The target was a thioredoxin-like protein from Bacillales, possibly a single domain of it: MKPIRYMLLGFLAIIIFSGCSKSSKEFIEELKPQHSNYKLHLFYTDGSTPYNEMNEVQVFINSSPVFKDNITEMNGHDYSERLNKKLKKLGITTYPMYVLMNKDGVVYKSPYLSEMKSLIKQELKLN

The starting binder was a nanobody: EVQLVESGGGLVQAGGSLRLSCVASGITIEEHAMAWYRQPPGNERDWVATIYGLFTEYADSVKGRFTVSRDNAKNTLYLQMNSLEPEDTATYYCWDENTKIWGQGTLVTVSS

A model of the two together, with the target as the first chain:
């Protein structure tokens, strides 16, 4: 028991150091759109899928061909300790959080859907 | 009557790929929250992935390896499984969150 714990602690310390910078870059890459100009993420808590918020997002996106053409990828993310640690490194500490990504990274983040809608309108009117 | 019928399971080597299908009848899957679950031998049924509208969500253990999708014209839900590992061995089930109906399952076995 005790020797195994010391080995795990040493192993975890090495992994944590090696993984922090690579883990942050890999996490950002995982959030980027693959087939769309933009990708929208919803980070939430409470262990139940926020279908009402997801539906409101989809109604908004479907309200204009400009939104539909540019934002075709969306992910929901339930809370976990590992995810939360990665999000803190990106300055995301409030839930729910809406995050808009493009191929270069984070474009906008907001805990408020009404604000995210306005920011999307601003972003896409420049096109 | 709502029916969900899975197919595409089988034996595959570690590192391989499989695509599971779930053909639905009695519902329009585009309007529902649809999910994949899996039950490893001797274990509880675990959530894998959900699709609702344009939103998808994945269990941490499958992120980056599995992709849920649907073909609305065929009323069919898909699970593309890449980079399969022995711990992915399970019976995979299609689930309709709205009607609370399960499919019968399709067995995936990943050998080392």
């Amino acid at each position: 028991m005790k020797p195994i714990r010391y080995m795990l602690l040493g192993f975890l310390a090495i992994i944590i150091f090696s993984g922090c910078s690579k883990s942050s870059k890999e996490f950002i890459e995982e959030l980027k759109p693959q087939h769309s100009n933009y990708k929208l993420h919803l980070f939430y808590t409470d262990g139940s899928t926020p279908y009402n918020e997801m539906n409101e997002v989809q109604v908004f996106i479907n309200s204009s061909p400009v939104f539909k053409d540019n934002i075709t990828e969306m992910n929901g993310h339930d809370y976990s300790e590992r995810l939360n640690k990665k999000l803190k490194k990106l300055g995301i500490t409030t839930y729910p959080m809406y995050v808009l990504m493009n191929k270069d990274g984070v474009v906008y983040k907001s805990p408020y859907l009404s604000e995210m809608k306005s920011l999307i309108k601003q972003e896409l009117k420049l096109n | 009557e709502v029916q969900l019928v899975e197919s595409g399971g089988g034996l595959v080597q570690a590192g391989g790929s499989l695509r599971l299908s779930c053909v639905a009848s009695g519902i329009t899957i585009e309007e529902h929250a649809m999910a994949w679950y899996r039950q490893p031998p001797g274990n509880e049924r675990d959530w894998v992935a959900t699709i609702y509208g344009l939103f998808t969500e994945y269990a941490d253990s499958v992120k980056g390896r599995f992709t849920v999708s649907r073909d609305n014209a065929k009323n069919t839900l898909y699970l593309q499984m890449n980079s399969l590992e022995p711990e992915d061995t399970a019976t995979y089930y299609c689930w309709d969150e709205n009607t609370k109906i399960w499919g019968q399952g399709t067995l995936v076995t990943v050998s080392s």

The site spanned a target helix bearing Y51, M54, N55, V57 and Q58, and strands bearing L40, L42, Y44 and M74 to G76. The nanobody engaged it mainly through CDR2, which includes binder positions 52 to 58. All structures and outcomes were computed, and none was tested experimentally. Each design was compared with the reference, the best binder up to that point, and all mutations were in the binder.

The first design combined A33V, Y52G, F55W and E97F. Binder A33, Y52 and E97 had all touched target Y51, while F55 lay between helix and strand. Predicted affinity fell sharply, and no reliable complex emerged. Removing the ring at position 52 may have cost support against the helix.

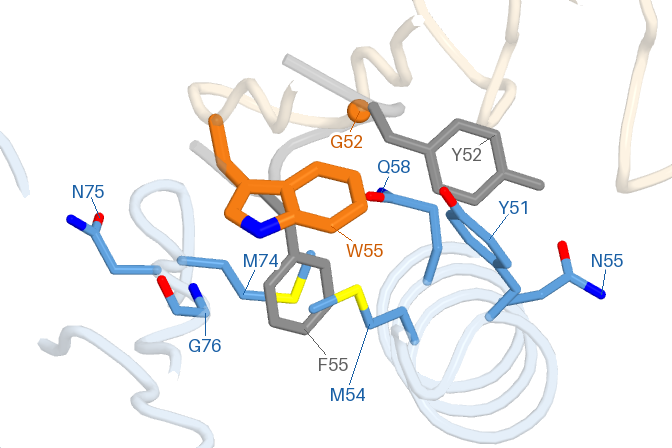
F55W and Y52G near target Y51, M54 and M74, with old side chains gray, new ones orange and target residues blue. Throughout, dashed lines are the polar contacts of just the one model drawn; only those that persist from model to model count as bonds in the text.

G53Y and T56Y replaced a glycine that grazed target Q58 and a threonine hydrogen-bonded to target M74, N75 and G76. This design was predicted to bind far worse and could not be placed with confidence. Two bulky rings may have crowded the pairing of binder and target backbones.

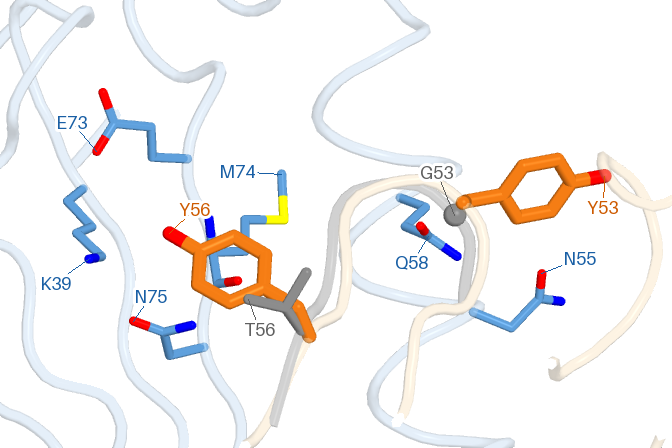
T56Y and G53Y laid onto the reference pose, near target Q58, M74 and N75.

Next came E57P and Y58N. Binder E57 had hydrogen-bonded to target Y44 and the D78 backbone, whereas Y58 only brushed target N75. Predicted affinity decreased greatly, leaving the binding mode uncertain. Proline restricts the backbone and could have distorted the adjacent strand pairing.

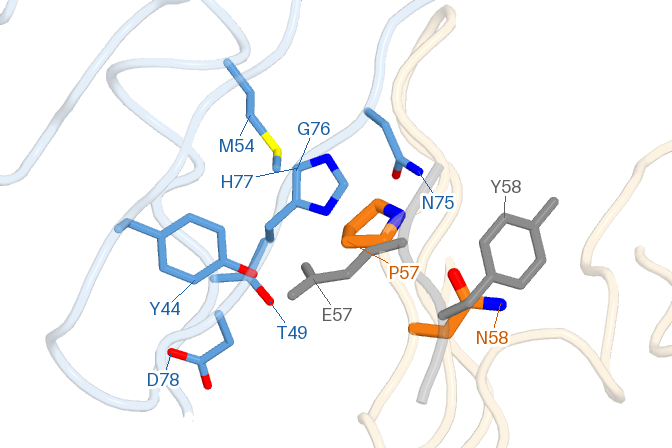
E57P and Y58N near target Y44, N75 and D78.

Y52R and Y58W exchanged one tyrosine resting on target Y51, M54 and N55 and another at the edge of target N75. Predicted affinity fell steeply, with no dependable pose. A charged arginine may have been a poor substitute for a ring against the helix.

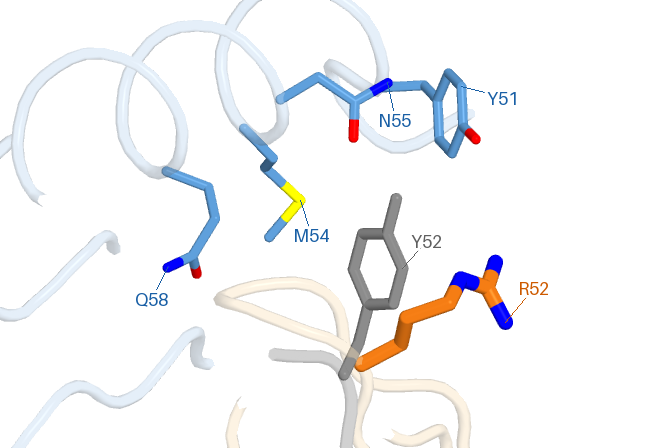
Y52R near target Y51, M54 and N55.

L54M and F55W altered a leucine touching target M74 and a phenylalanine contacting target M54, V57, Q58, M74 and N75. Predicted affinity rose, and this design became the reference. W55 additionally reached target L40, L42 and G76 and hydrogen-bonded to the backbone of target M54. Binder M54 kept the backbone hydrogen bond to target Q58 and added packing against Q58 and I61. The larger indole probably filled the hydrophobic space more fully while supplying an NH donor that phenylalanine lacks, although methionine may also have contributed.

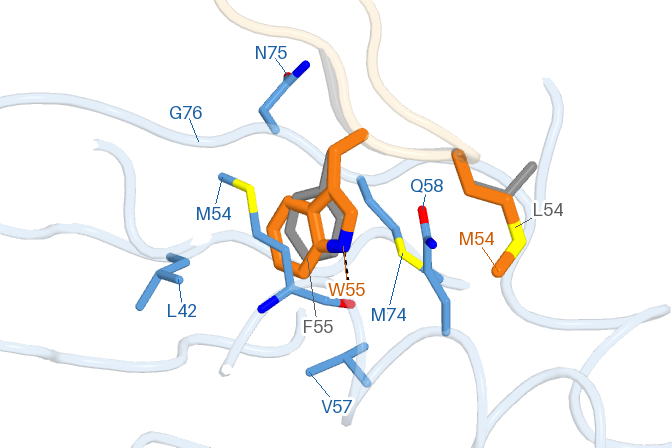
F55W and L54M near target L42, M54, Q58 and M74.

A33V, M54L, E57F and N98D followed. Binder A33 had touched target Y51, binder M54 had met target Q58, I61 and M74, and E57 had bonded to target Y44 and D78; N98 had no lasting contact. The design was predicted to bind worse. V33 lost Y51, L54 packed only against M74, and F57 traded hydrogen bonds for packing on target T49 and M54. Any of these losses could have mattered.

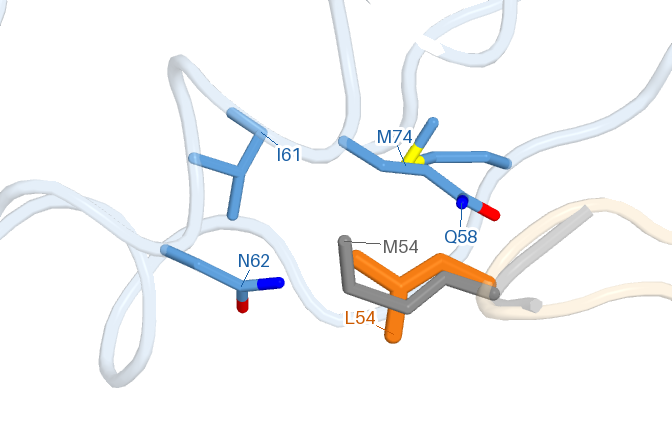
M54L near target Q58, I61 and M74.

M54L, W55F, E57F and T99N restored the original pair between helix and strand, replaced the glutamate bonded to target Y44, and changed a noncontacting threonine. Predicted affinity decreased markedly. F55 lacked the indole's hydrogen bond and its reach to target L40 and L42, losses that F57 packing against target Y44 apparently did not offset.

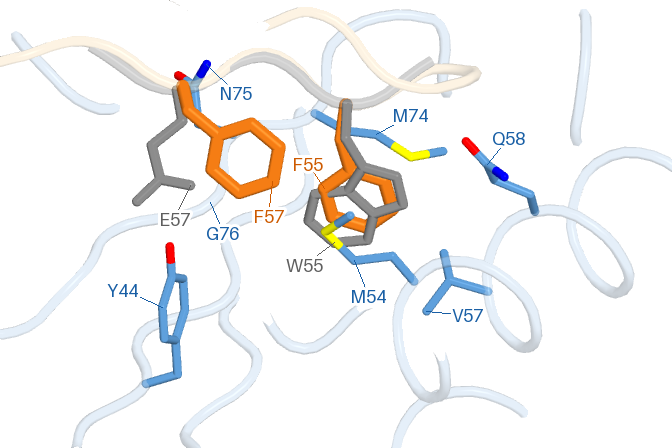
W55F and E57F near target Y44, M54 and V57.

A33L, T56N, E57Y and Y58W changed the alanine beside target Y51 and the stretch facing target Y44 and M74 to G76. A large fall in predicted affinity followed. Without a trustworthy pose the cause was unclear, though three adjacent substitutions may have disturbed the strand pairing.

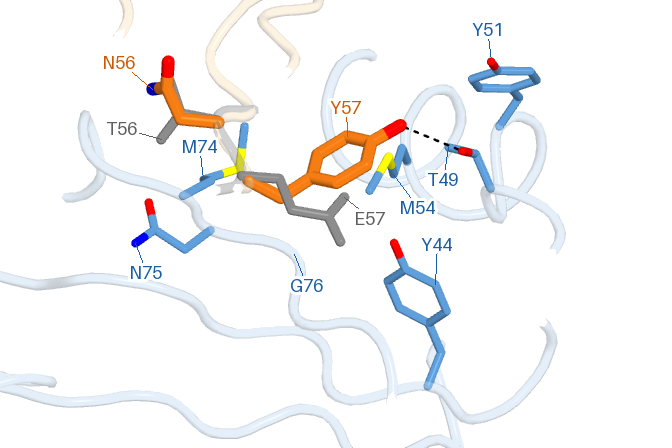
E57Y and T56N near target Y44, N75 and G76.

T56V and E57M replaced two polar side chains, hydrogen-bonded respectively to target N75 and to target Y44 and D78. Predicted affinity increased, and both mutations were carried forward. V56 kept the backbone hydrogen bonds to target M74 and G76 and packed against N75, while M57 lay on target T49, M54 and G76. Valine, branched like threonine, suits a strand, and flexible methionine may have buried nonpolar surface without the cost of desolvating a charge.

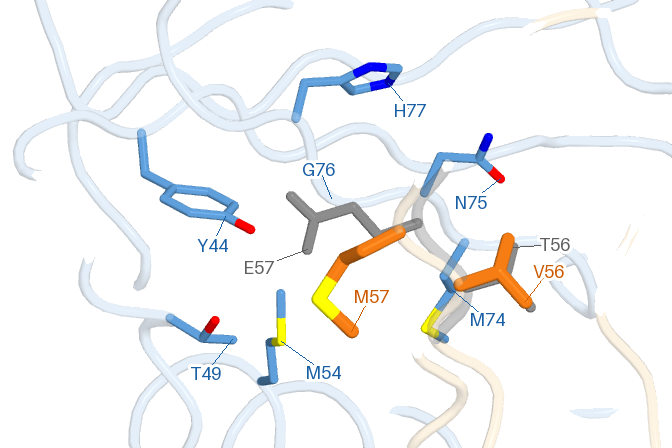
E57M and T56V near target T49, M54, N75 and G76.

M54I and W55K changed the methionine beside target Q58 and the tryptophan reaching target L40 and L42. The design was predicted to bind much worse, and its placement was unresolved. Lysine would probably have put an unpaired charge among hydrophobic side chains.

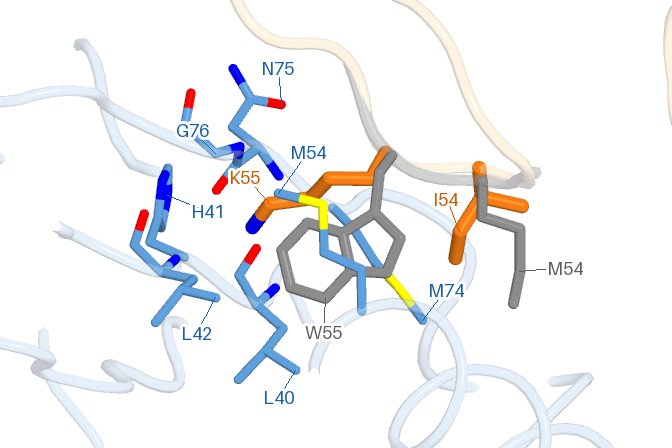
W55K and M54I laid onto the reference pose, near target L40, L42 and M74.

A33M and Y58F enlarged the CDR1 alanine touching target Y51 and removed the hydroxyl from a tyrosine with no persistent contact. Predicted affinity fell substantially. M33 still met Y51 and binder M54 gained target T72, but Y52 lost target M54. Methionine may have nudged that ring aside, although the contacts hardly explained so large a fall.

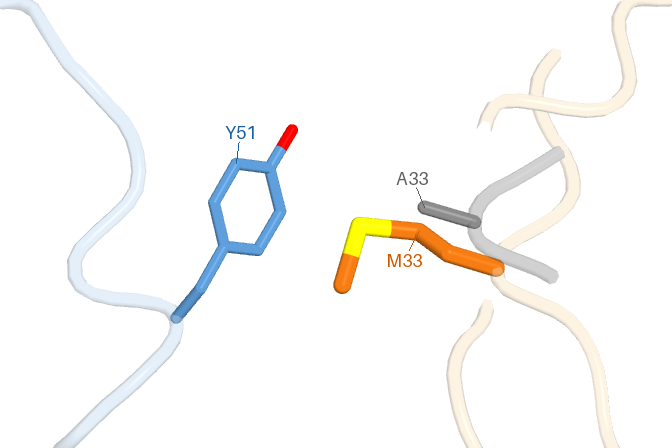
A33M beside target Y51.

E31N, Y52F, G53L and N98D came together. Binder Y52 had rested on the helix, hydrogen-bonding to target N55 in this reference, and G53 had grazed target Q58; the other two made no stable contact. Predicted affinity rose, giving a new reference. F52 kept the ring's packing without the hydrogen bond, and L53 lay against target N55 and Q58. Binder M54 shifted from target I61 to T72, and W55 lost target Q58. Leucine's added coverage of the helix plausibly helped, but its effect was not isolated.

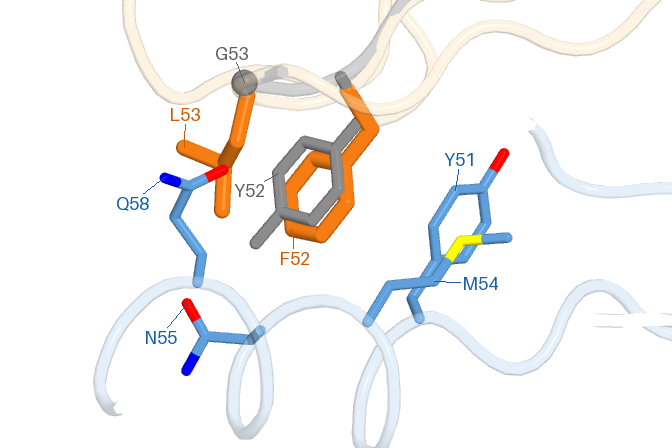
Y52F and G53L near target Y51, N55 and Q58.

L53T, M54N, W55Q and M57I replaced four side chains that together covered the target helix and strands. Predicted affinity decreased steeply, and no credible complex was obtained. Three smaller, polar residues probably stripped away much of the hydrophobic core of the interface.

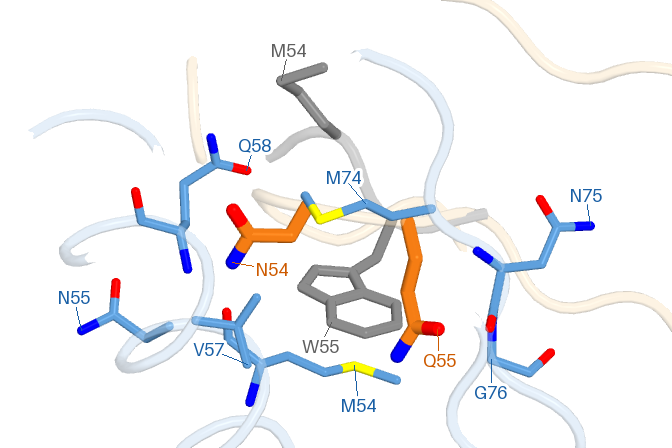
W55Q and M54N laid onto the reference pose, near target V57, Q58 and M74.

F52L and M54Y changed the ring on target Y51, M54 and N55 and the methionine on target Q58, T72 and M74. This pair was predicted to bind far worse. Y54 kept the same partners, but L52 retained only Y51, and L53 lost target N55. Leucine seemed unable to span the helix as the ring had.

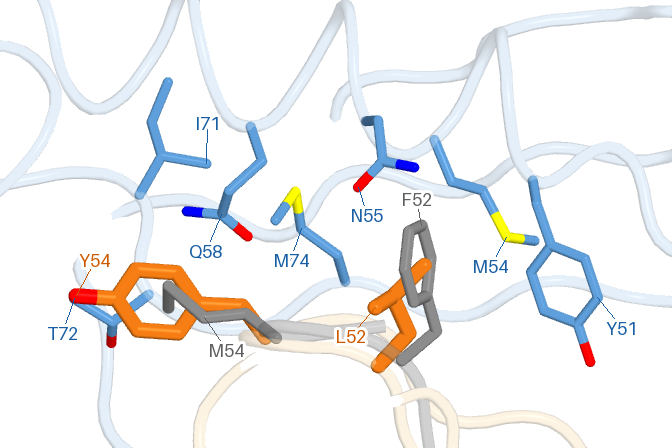
M54Y and F52L near target Y51, N55, Q58 and T72.

V56T and M57F altered the valine against target N75 and the methionine against target M54 and G76. Predicted affinity fell sharply. T56 regained hydrogen bonds to N75, F57 added target Y44 and T49, and binder E97 engaged target Y51, so the contacts did not explain the result.

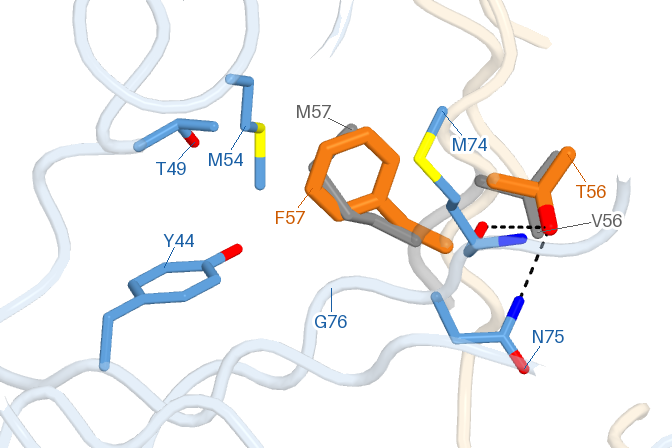
M57F and V56T near target Y44, T49 and N75.

N31E, A33V, F52G and M54L involved a noncontacting asparagine, two residues touching target Y51, and the methionine beside target Q58. There was a large decrease in predicted affinity and no reliable pose. As in the first design, glycine may have left the helix uncovered, though A33V accompanied it both times.

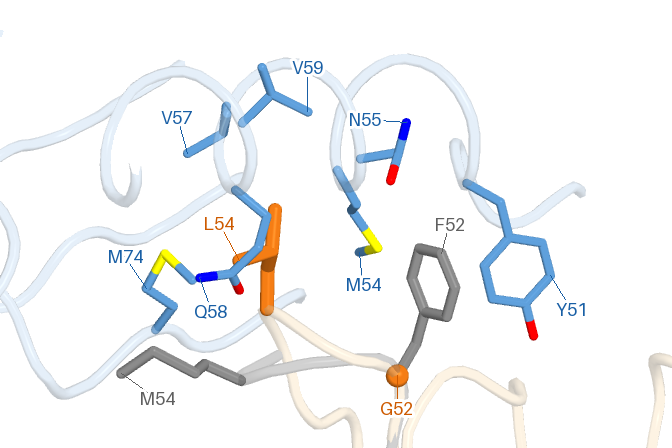
M54L and F52G laid onto the reference pose, near target Y51, N55 and Q58.

F52L was then paired with E97V, changing the ring on the helix and a CDR3 glutamate that skimmed target Y51. Predicted affinity decreased greatly. V97 packed against Y51, but L52 again lost target M54 and N55, and L53 lost N55. The repeated pattern pointed toward the missing ring.

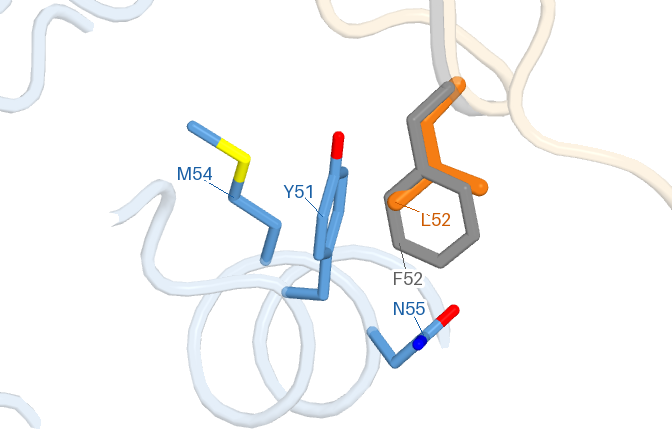
F52L near target Y51, M54 and N55.

F52I, L53V, W55F and Y58L shrank two residues on the helix, the tryptophan reaching target L40 and L42, and a tyrosine grazing target N75. The design was predicted to bind much worse. I52 exchanged target N55 for T49, A33 lost target Y51, and F55 lacked the indole's deeper contacts and hydrogen bond. The smaller side chains probably underfilled the site.

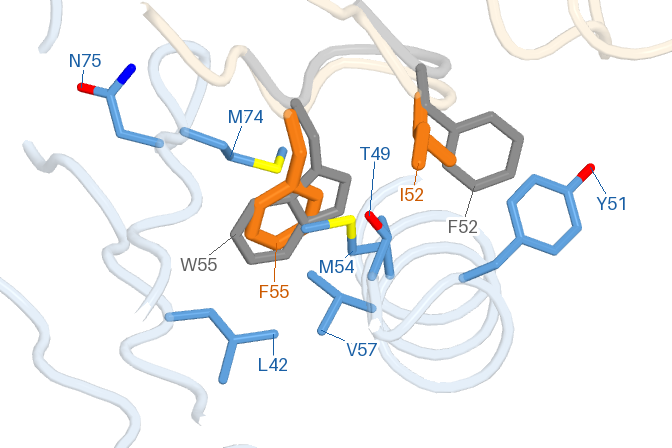
W55F and F52I near target L42, Y51 and M54.

The best design overall carried E31N, Y52F, G53L, L54M, F55W, T56V, E57M and N98D, and was predicted to bind far better than the start, with a confidently modelled interface: EVQLVESGGGLVQAGGSLRLSCVASGITIENHAMAWYRQPPGNERDWVATIFLMWVMYADSVKGRFTVSRDNAKNTLYLQMNSLEPEDTATYYCWDEDTKIWGQGTLVTVSS

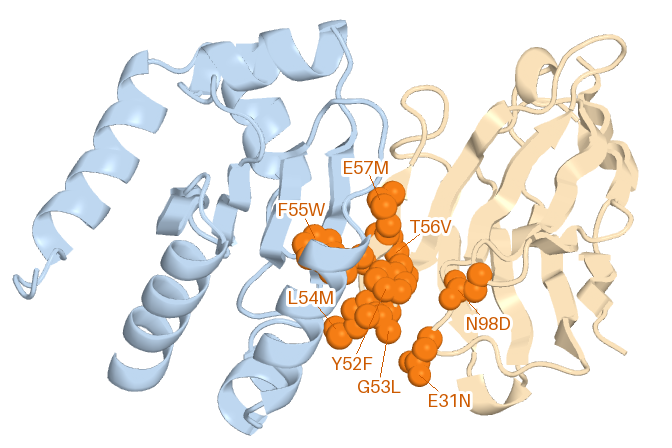
The final complex, with the target pale blue, the binder pale orange and side chains that differ from the start as orange spheres.

Taken together, the predictions favored a largely hydrophobic CDR2 paired through its backbone with the target strand. They favored tryptophan at binder position 55, reaching target L40 and L42 and donating a hydrogen bond, and an aromatic ring at 52 across target Y51, M54 and N55. Leucine at 53 and methionines at 54 and 57 extended the packing, while valine at 56 preserved the backbone bonds to target M74 and G76. At the margins, a small alanine at 33 met target Y51, and the unmutated framework residue D60 formed a hydrogen bond to target S80 and a salt bridge to R82.

Predicted affinity was lower in designs with phenylalanine, lysine or glutamine at 55, a nonaromatic residue at 52, proline or an aromatic ring at 57, larger residues at 33, or a replacement for Y58. Because mutations always came in groups, these preferences remained inferences about the individual positions.